Interviewer: What is the target, and where does the binder sit on it?

Designer: It is a CHRD domain-containing protein from a Rhodospirillaceae bacterium. The site centres on a helix bearing acidic and hydrophobic side chains, with neighbouring strands and loops. The binder is a three-helix miniprotein of 63 residues. Every structure and every change in binding here is a prediction, not a measurement.

Interviewer: The target sequence is: MHKAFTVSLCALTASMAMLSASSVQAATEKMHVTMTAAQEVPPNDSKATGTARFRFNPATKEVTWSITTKDLSSAAVAAHIHGPAAPGANAGVVINLAPNGMANPLKGSAKLTDDQVVDLLGGKDYVNVHTTTNPKGEIRGQITP

The binder starts as: SEEAKKSIEKQLGDASPEEAIKELFSMRDAVKEAAGGDYASEAFKESMSAIVEVLVDVRAAQQ

Predicted complex (target, then binder):
Amino acid sequence: MHKAFTVSLCALTASMAMLSASSVQAATEKMHVTMTAAQEVPPNDSKATGTARFRFNPATKEVTWSITTKDLSSAAVAAHIHGPAAPGANAGVVINLAPNGMANPLKGSAKLTDDQVVDLLGGKDYVNVHTTTNPKGEIRGQITP
Amino acid sequence: SEEAKKSIEKQLGDASPEEAIKELFSMRDAVKEAAGGDYASEAFKESMSAIVEVLVDVRAAQQ
């Protein structure tokens, strides 16, 4: 009276395509930031703009940058990564982007602590440029992917 | 370390990338609180390094 049920489990051979996270492109993080006065806290009415390009190397924990600005209201005096802060809030300096003085383009590198890496990769940091007219910051952008 | 990284990945399970990033921030905060300011210890360094490695992998998967 009892027939044995044979349930044939066809294992779905998902050929797990190995997501090769080992590609050279996957090993570097690139972040492109547009800086504006409207993103500063408080916002200002400067017409200046800027672009910050960051490259982060996870193996060395080194970040490199190239920053350009246009139409600053006065002389640039500093550039920083600040964090942690969301848009609309301010935070302390994490990295001095111009340890040898301002330039345009401004280029440099720094090694991050693991805690700083978590904030940077998590989108918790912003970049800004300070000027003589706007010593608390003229243009700002959130550093996100 | 590979052991610490695997432990974190196990805790995250099948979380979405957004949920995983949120959990990784929570883990970072917990590790810092447990260290009580002793950021030179090997335990702290190992935990933080593993969190960074998993975060890098999660962000790569979002790209």
């Amino acid at each position: 009276m009892h027939k044995a049920f044979t349930v044939s489990l066809c294992a779905l051979t998902a050929s797990m395509a190995m997501l090769s996270a080992s590609s050279v492109q996957a090993a570097t993080e690139k972040m492109h930031v547009t800086m504006t006065a409207a993103q500063e806290v408080p916002p200002n009415d400067s017409k200046a703009t800027g672009t910050a390009r960051f490259r982060f190397n996870p193996a060395t924990k080194e970040v490199t940058w190239s920053i350009t600005t246009k139409d600053l209201s006065s002389a640039a005096v500093a550039a920083h990564i600040h964090g942690p802060a969301a848009p609309g809030a301010n935070a302390g300096v994490v990295i001095n982007l111009a340890p040898n003085g301002m330039a345009n383009p401004l280029k440099g590198s720094a090694k991050l602590t693991d805690d700083q890496v978590v904030d940077l990769l998590g989108g918790k940091d912003y970049v800004n440029v300070h000027t003589t007219t706007n010593p608390k910051g003229e243009i700002r952008g959130q550093i996100t992917p | 370390s590979e052991e610490a990284k695997k432990s974190i990945e196990k805790q995250l399970g099948d979380a979405s990338p957004e949920e995983a990033i949120k959990e990784l921030f929570s883990m970072r905060d917990a590790v810092k609180e447990a260290a009580g300011g002793d950021y030179a210890s090997e335990a702290f360094k190992e935990s933080m390094s593993a969190i960074v490695e998993v975060l890098v992998d999660v962000r790569a998967a979002q790209q």

How do they meet?

Designer: On binder helix 2, Phe25 lies against the target, while Arg28 and Lys32 pair with its aspartates. Helix 3 contributes Met48, Ser49, Val52, Leu55, Val56 and Arg59.

Interviewer: The first candidate changes binder Ala4 to Leu, in helix 1, where the alanine has no lasting contact with the target. What happens?

Designer: Predicted affinity is essentially unchanged, so the starting design stays. The binder shifts its position, but the leucine finds no partner either.

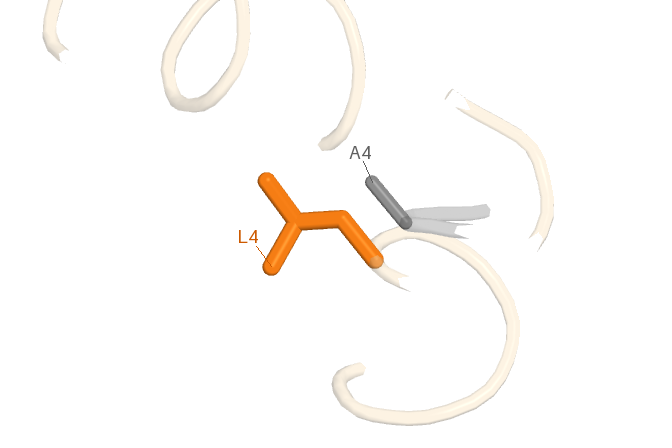
Ala4 to Leu, with the old side chain gray and the new one orange; target residues, blue in close-ups, are too distant to appear. These views use one predicted model apiece and draw its polar contacts as dashes; some don't hold up in repeat predictions, and the text doesn't count them.

Interviewer: Next come Phe25 to Ile and Gln62 to Met. Phe25 rests on target Val118, Gly122 and Lys124, while Gln62 makes no regular contact.

Designer: This candidate is far superior by the score and becomes the best design so far. Ile25 keeps Gly122 and Lys124 but gives up Val118, and the binder resettles, bringing its Ile21 against Gly122. Met62 stays off the target. A smaller side chain at 25 may fit more closely, though the two replacements cannot be separated.

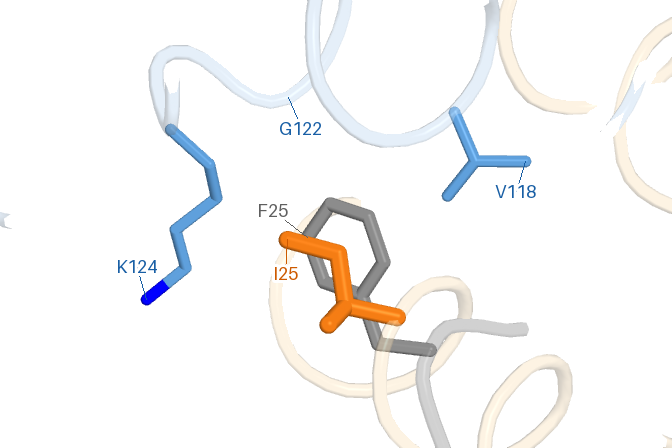
Phe25 to Ile, beside target Val118, Gly122 and Lys124.

Interviewer: What about Phe44 to His, at a helix 3 position outside the interface?

Designer: Predicted affinity decreases, and Phe44 stays. The binder moves, yet the histidine does not engage the target, so the contacts leave the loss unexplained.

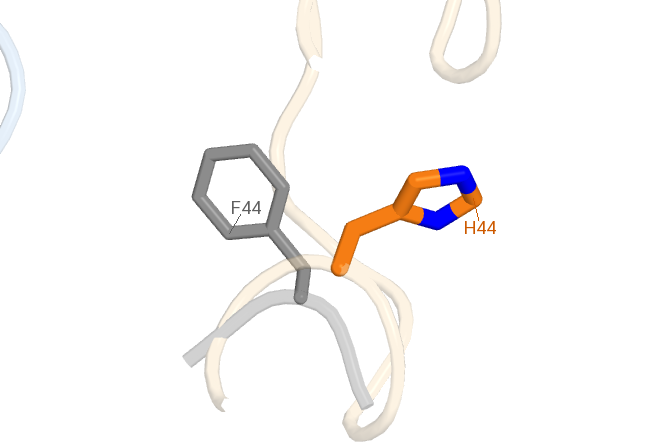
Phe44 to His, with no target residue close enough to show.

Interviewer: And Glu33 to Leu with Lys45 to Leu? Glu33, in helix 2, has no steady partner on the target, and Lys45, in helix 3, only grazes target Asp114.

Designer: The pair is far inferior by the score and is dropped. No reliable binding arrangement emerges. Losing a positive charge near an acidic patch might matter, but such a faint contact is a weak explanation.

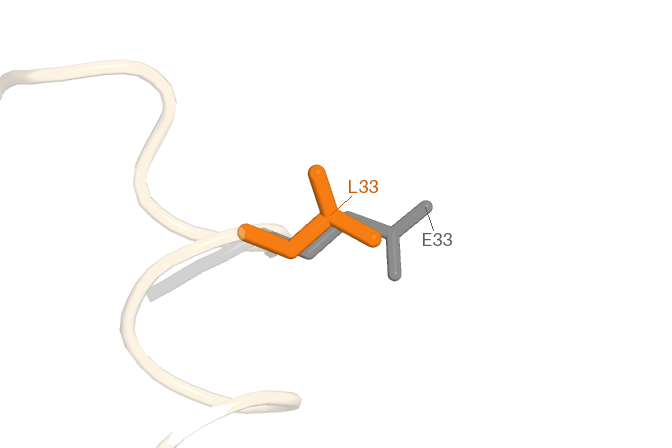
Glu33 to Leu, overlaid on the earlier pose, with no target residue nearby.

Interviewer: Now Arg28 to Met and Arg59 to Trp. Arg28 forms salt bridges with target Asp115 and Asp119, hydrogen-bonds to the Asp115 backbone and touches Val118. Arg59 pairs with target Glu29, lies against Leu121 and Pro145, and hydrogen-bonds to the Leu121 backbone.

Designer: Predicted affinity decreases sharply, so both arginines stay. The binder cannot be placed with confidence. Methionine and tryptophan offer bulk without charge, which probably leaves the target's carboxylates unpaired at both ends of the site.

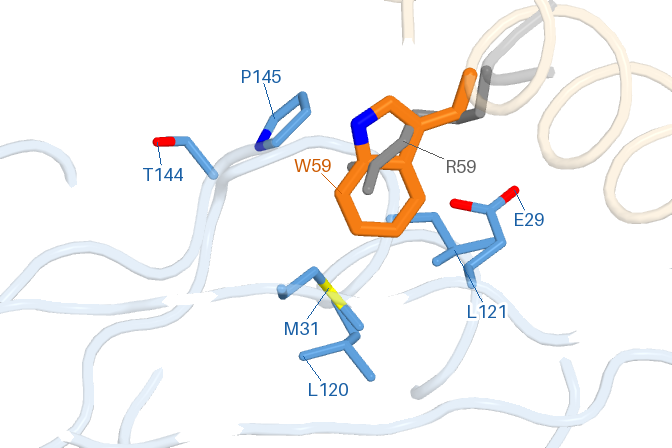
Arg59 to Trp, overlaid on the earlier pose, near target Glu29, Leu121 and Pro145.

Interviewer: How about Lys45 to Tyr with Leu55 to Gln? Lys45 brushes target Asp114, and Leu55 sits on Val118 and Leu121.

Designer: By the score it is far inferior, and neither replacement is kept. Its placement is uncertain. A polar amide would plausibly suit that hydrophobic patch poorly, although the change at 45 may contribute.

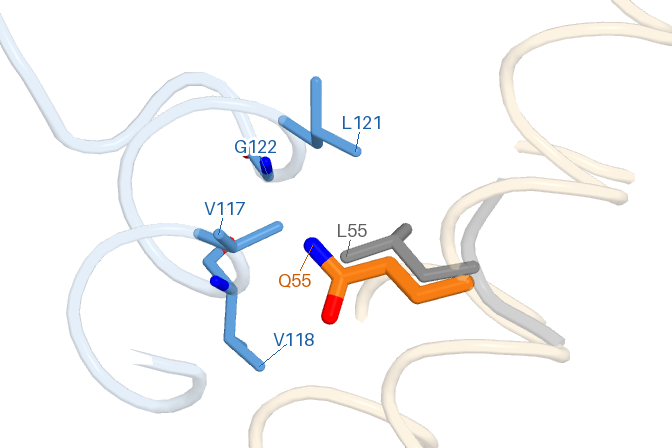
Leu55 to Gln, overlaid on the earlier pose, near target Val117, Val118, Leu121 and Gly122.

Interviewer: What does Lys32 to Asn do? The lysine lies against target Asp115 and forms a salt bridge with it.

Designer: It brings a large decrease in predicted affinity, so Lys32 remains. No convincing complex is modelled. Asparagine is shorter and neutral, and since it is the only replacement, the lysine's reach and charge look important.

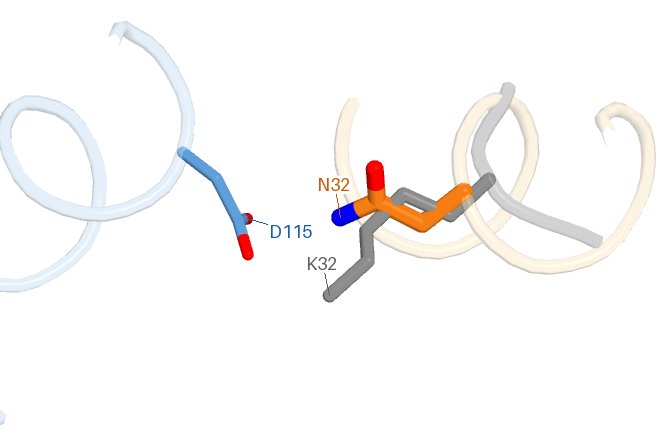
Lys32 to Asn, overlaid on the earlier pose, beside target Asp115.

Interviewer: Then Glu46 to Ala, in helix 3, where the glutamate makes no lasting target contact.

Designer: Predicted affinity increases, making this the best design so far. The binder shifts, but Ala46 has no partner either, so contacts do not explain the gain. Removing a negative charge may ease the approach to an acidic site.

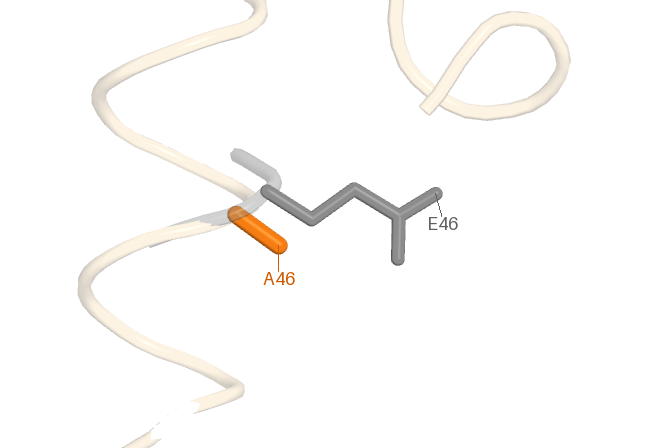
Glu46 to Ala, with no target residue close enough to show.

Interviewer: Next are Ile25 to Lys and Lys32 to Ile. Ile25 touches target Gly122 and Lys124, and Lys32 pairs with Asp115.

Designer: That candidate is far inferior by the score and is set aside. It has no dependable pose. Isoleucine cannot make the salt bridge, and a lysine at 25 could repel target Lys124. Either might be responsible.

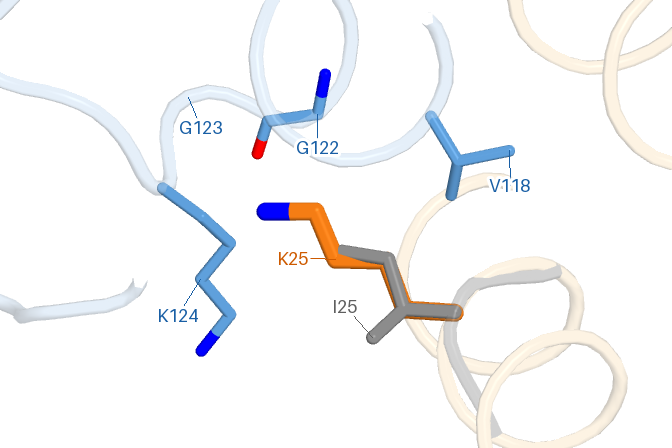
Ile25 to Lys, overlaid on the earlier pose, near target Val118, Gly122 and Lys124.

Interviewer: What if Glu33 to Leu comes with Phe44 to His? Neither original residue holds on to the target.

Designer: Together they are superior by the score, and both are carried forward. Neither new residue makes steady contact, so the interface offers no explanation. His44 alone is unfavourable in an earlier design, which suggests that its effect depends on the rest of the binder, now including Leu33 and Ala46.

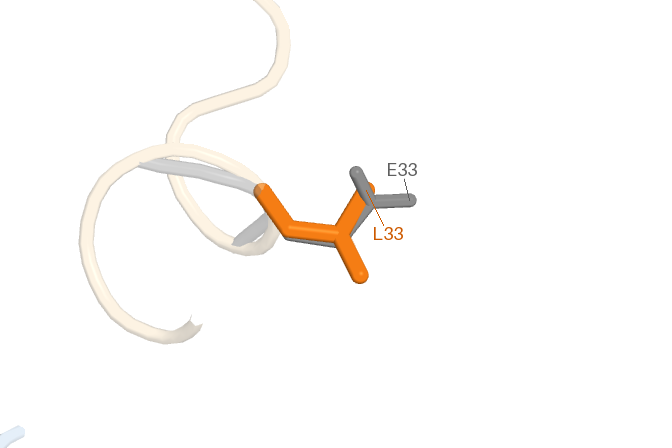
Glu33 to Leu, with the old binder overlaid on the new pose and no target residue nearby.

Interviewer: Now Glu42 to Ser and Ile51 to Lys, both in helix 3. Glu42 has no regular target partner, and Ile51 just reaches target Val118.

Designer: Predicted affinity decreases steeply, and the pair is discarded. No trustworthy placement results. A charge at 51 might disturb the binder's own packing or sit badly beside the valine, but its effect is not isolated.

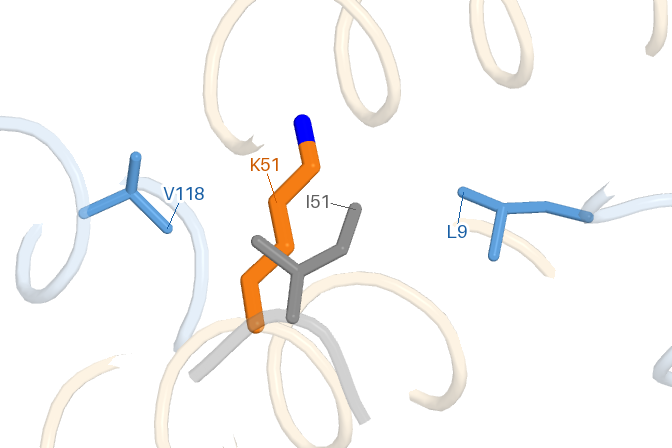
Ile51 to Lys, overlaid on the earlier pose, near target Leu9 and Val118.

Interviewer: And Glu3 to Ser with Arg59 to Glu? Glu3, in helix 1, is off the interface, while Arg59 engages target Glu29, Leu121 and Pro145.

Designer: The result is far inferior by the score, so the best design so far stands. Ser3 remains uninvolved. Glu59 still touches Leu121 and Pro145, but the salt bridge and backbone hydrogen bond vanish. The binder moves, and its Tyr39 gains a hydrogen bond to target Asp115, apparently too little to offset an acid placed near Glu29.

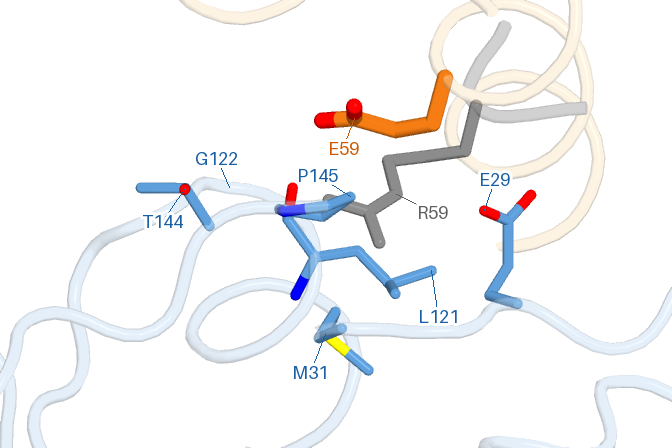
Arg59 to Glu, near target Glu29, Leu121 and Pro145.

Interviewer: What of Glu2 to Asp with Arg28 to Tyr? Glu2, in helix 1, has no steady contact, and Arg28 bridges target Asp115 and Asp119.

Designer: There is a large decrease in predicted affinity, and neither is adopted. The binding arrangement is unresolved. As with methionine at 28, the likely problem is a neutral side chain facing the aspartates, though each comes with a second replacement.

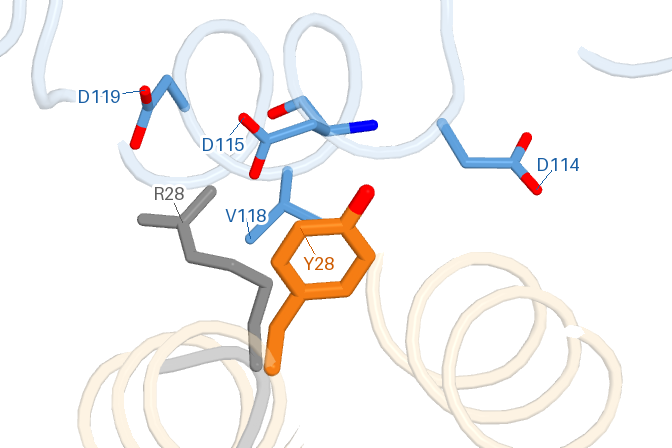
Arg28 to Tyr, overlaid on the earlier pose, near target Asp114, Asp115, Val118 and Asp119.

Interviewer: Take Leu55 to Tyr alone, where the leucine covers target Val118 and Leu121.

Designer: It is far inferior by the score, so leucine stays. Tyr55 keeps those contacts and adds hydrogen bonds to the backbone of Val118, Leu121 and Gly122. However, the binder shifts: its Ile21 and Ile25 lose target Gly122, and its Val52 loses target Val117. The larger ring seems to gain its bonds at its neighbours' expense.

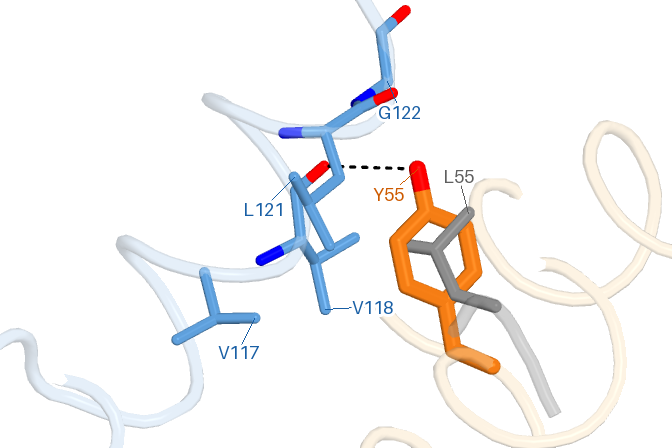
Leu55 to Tyr, beside target Val117, Val118, Leu121 and Gly122.

Interviewer: Next, Lys32 to Ile with Val56 to Lys. Lys32 pairs with target Asp115, and Val56 rests against Pro58.

Designer: Predicted affinity decreases greatly, and both are left behind. The binder has no well-defined position. Losing the salt bridge could be enough, judging by the asparagine at 32, so this says little about lysine at 56 itself.

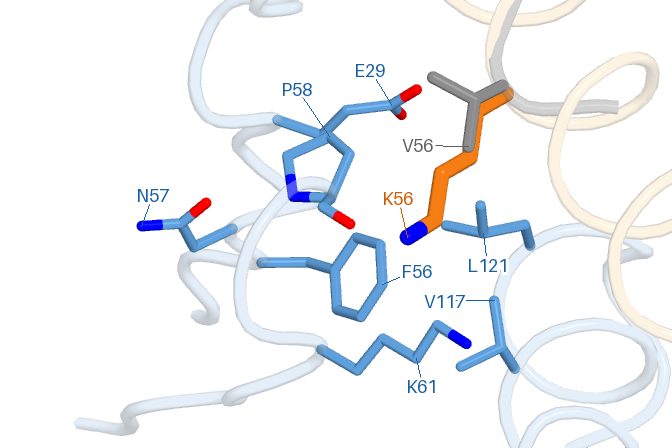
Val56 to Lys, overlaid on the earlier pose, near target Phe56, Pro58 and Lys61.

Interviewer: How does Leu55 to Ala fare, at that same spot over target Val118 and Leu121?

Designer: By the score it is far inferior, and Leu55 is retained. Alanine only skims Leu121, the binder moves, and its Arg59 loses the salt bridge to target Glu29. A methyl group is probably too small to fill the space and keep helix 3 seated.

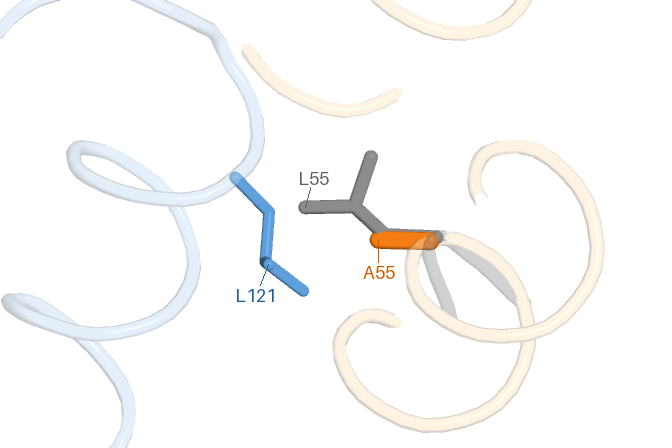
Leu55 to Ala, with the old binder overlaid on the new pose, beside target Leu121.

Interviewer: And Glu23 to Leu with Val56 to Leu? Glu23, in helix 2, makes no lasting contact, and Val56 touches target Pro58.

Designer: Predicted affinity increases, and both are kept. Leu56 still meets Pro58, while Leu23 stays off the target. As the binder shifts, its Ile21 loses target Gly122, its Val52 loses Val117, and its Arg59 loses the hydrogen bond to Leu121. A fuller fit against the proline or less negative charge might compensate, but the contacts do not settle it.

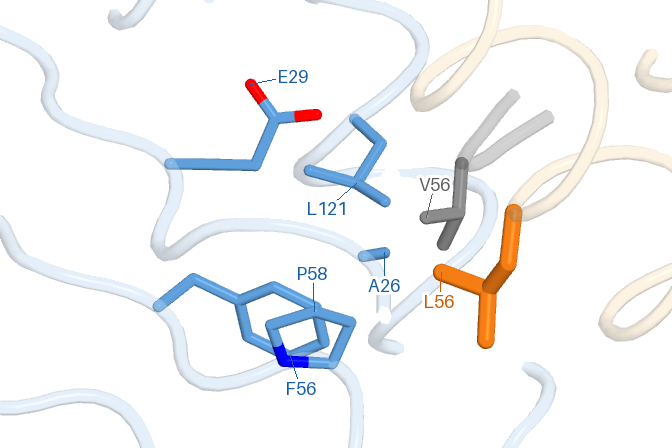
Val56 to Leu, near target Ala26, Glu29, Phe56, Pro58 and Leu121.

Interviewer: Which design is best overall?

Designer: That one, with this sequence: SEEAKKSIEKQLGDASPEEAIKLLISMRDAVKLAAGGDYASEAHKASMSAIVEVLLDVRAAMQ

It carries Leu23, Ile25, Leu33, His44, Ala46, Leu56 and Met62. It is far superior to the start by the score, and its interface is predicted with confidence.

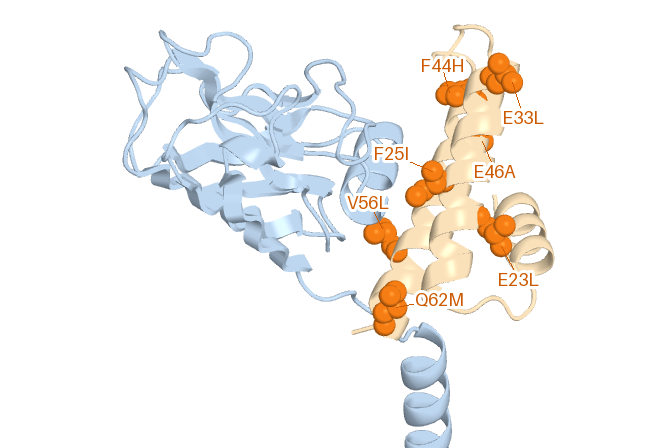
The final complex, with the target pale blue, the binder pale orange and side chains that differ from the start as orange spheres.

Interviewer: So what does this target want from a binder?

Designer: The predictions favour long, positive side chains flanking a hydrophobic centre. Binder Arg28 pairs with target Asp115 and Asp119, Lys32 with Asp115, and Arg59 with Glu29. Between them, binder position 55 suits a leucine over target Val118 and Leu121, with both alanine and tyrosine far inferior.

Around that centre, binder Ile25 meets target Gly122 and Lys124, Met48 meets Asp114 and Asp115, Val52 meets Asp114, and Leu56 meets Pro58. At the edge, binder Ala60 touches target Ala26, and Gln63 hydrogen-bonds to Glu29.

Shedding glutamates outside the interface may help, though only position 46 shows this alone. The predictions favour keeping positions 25, 51, 55 and 56 nonpolar, on evidence from paired replacements, and above all avoiding a different size at 55 or any loss of positive charge at 28, 32 or 59.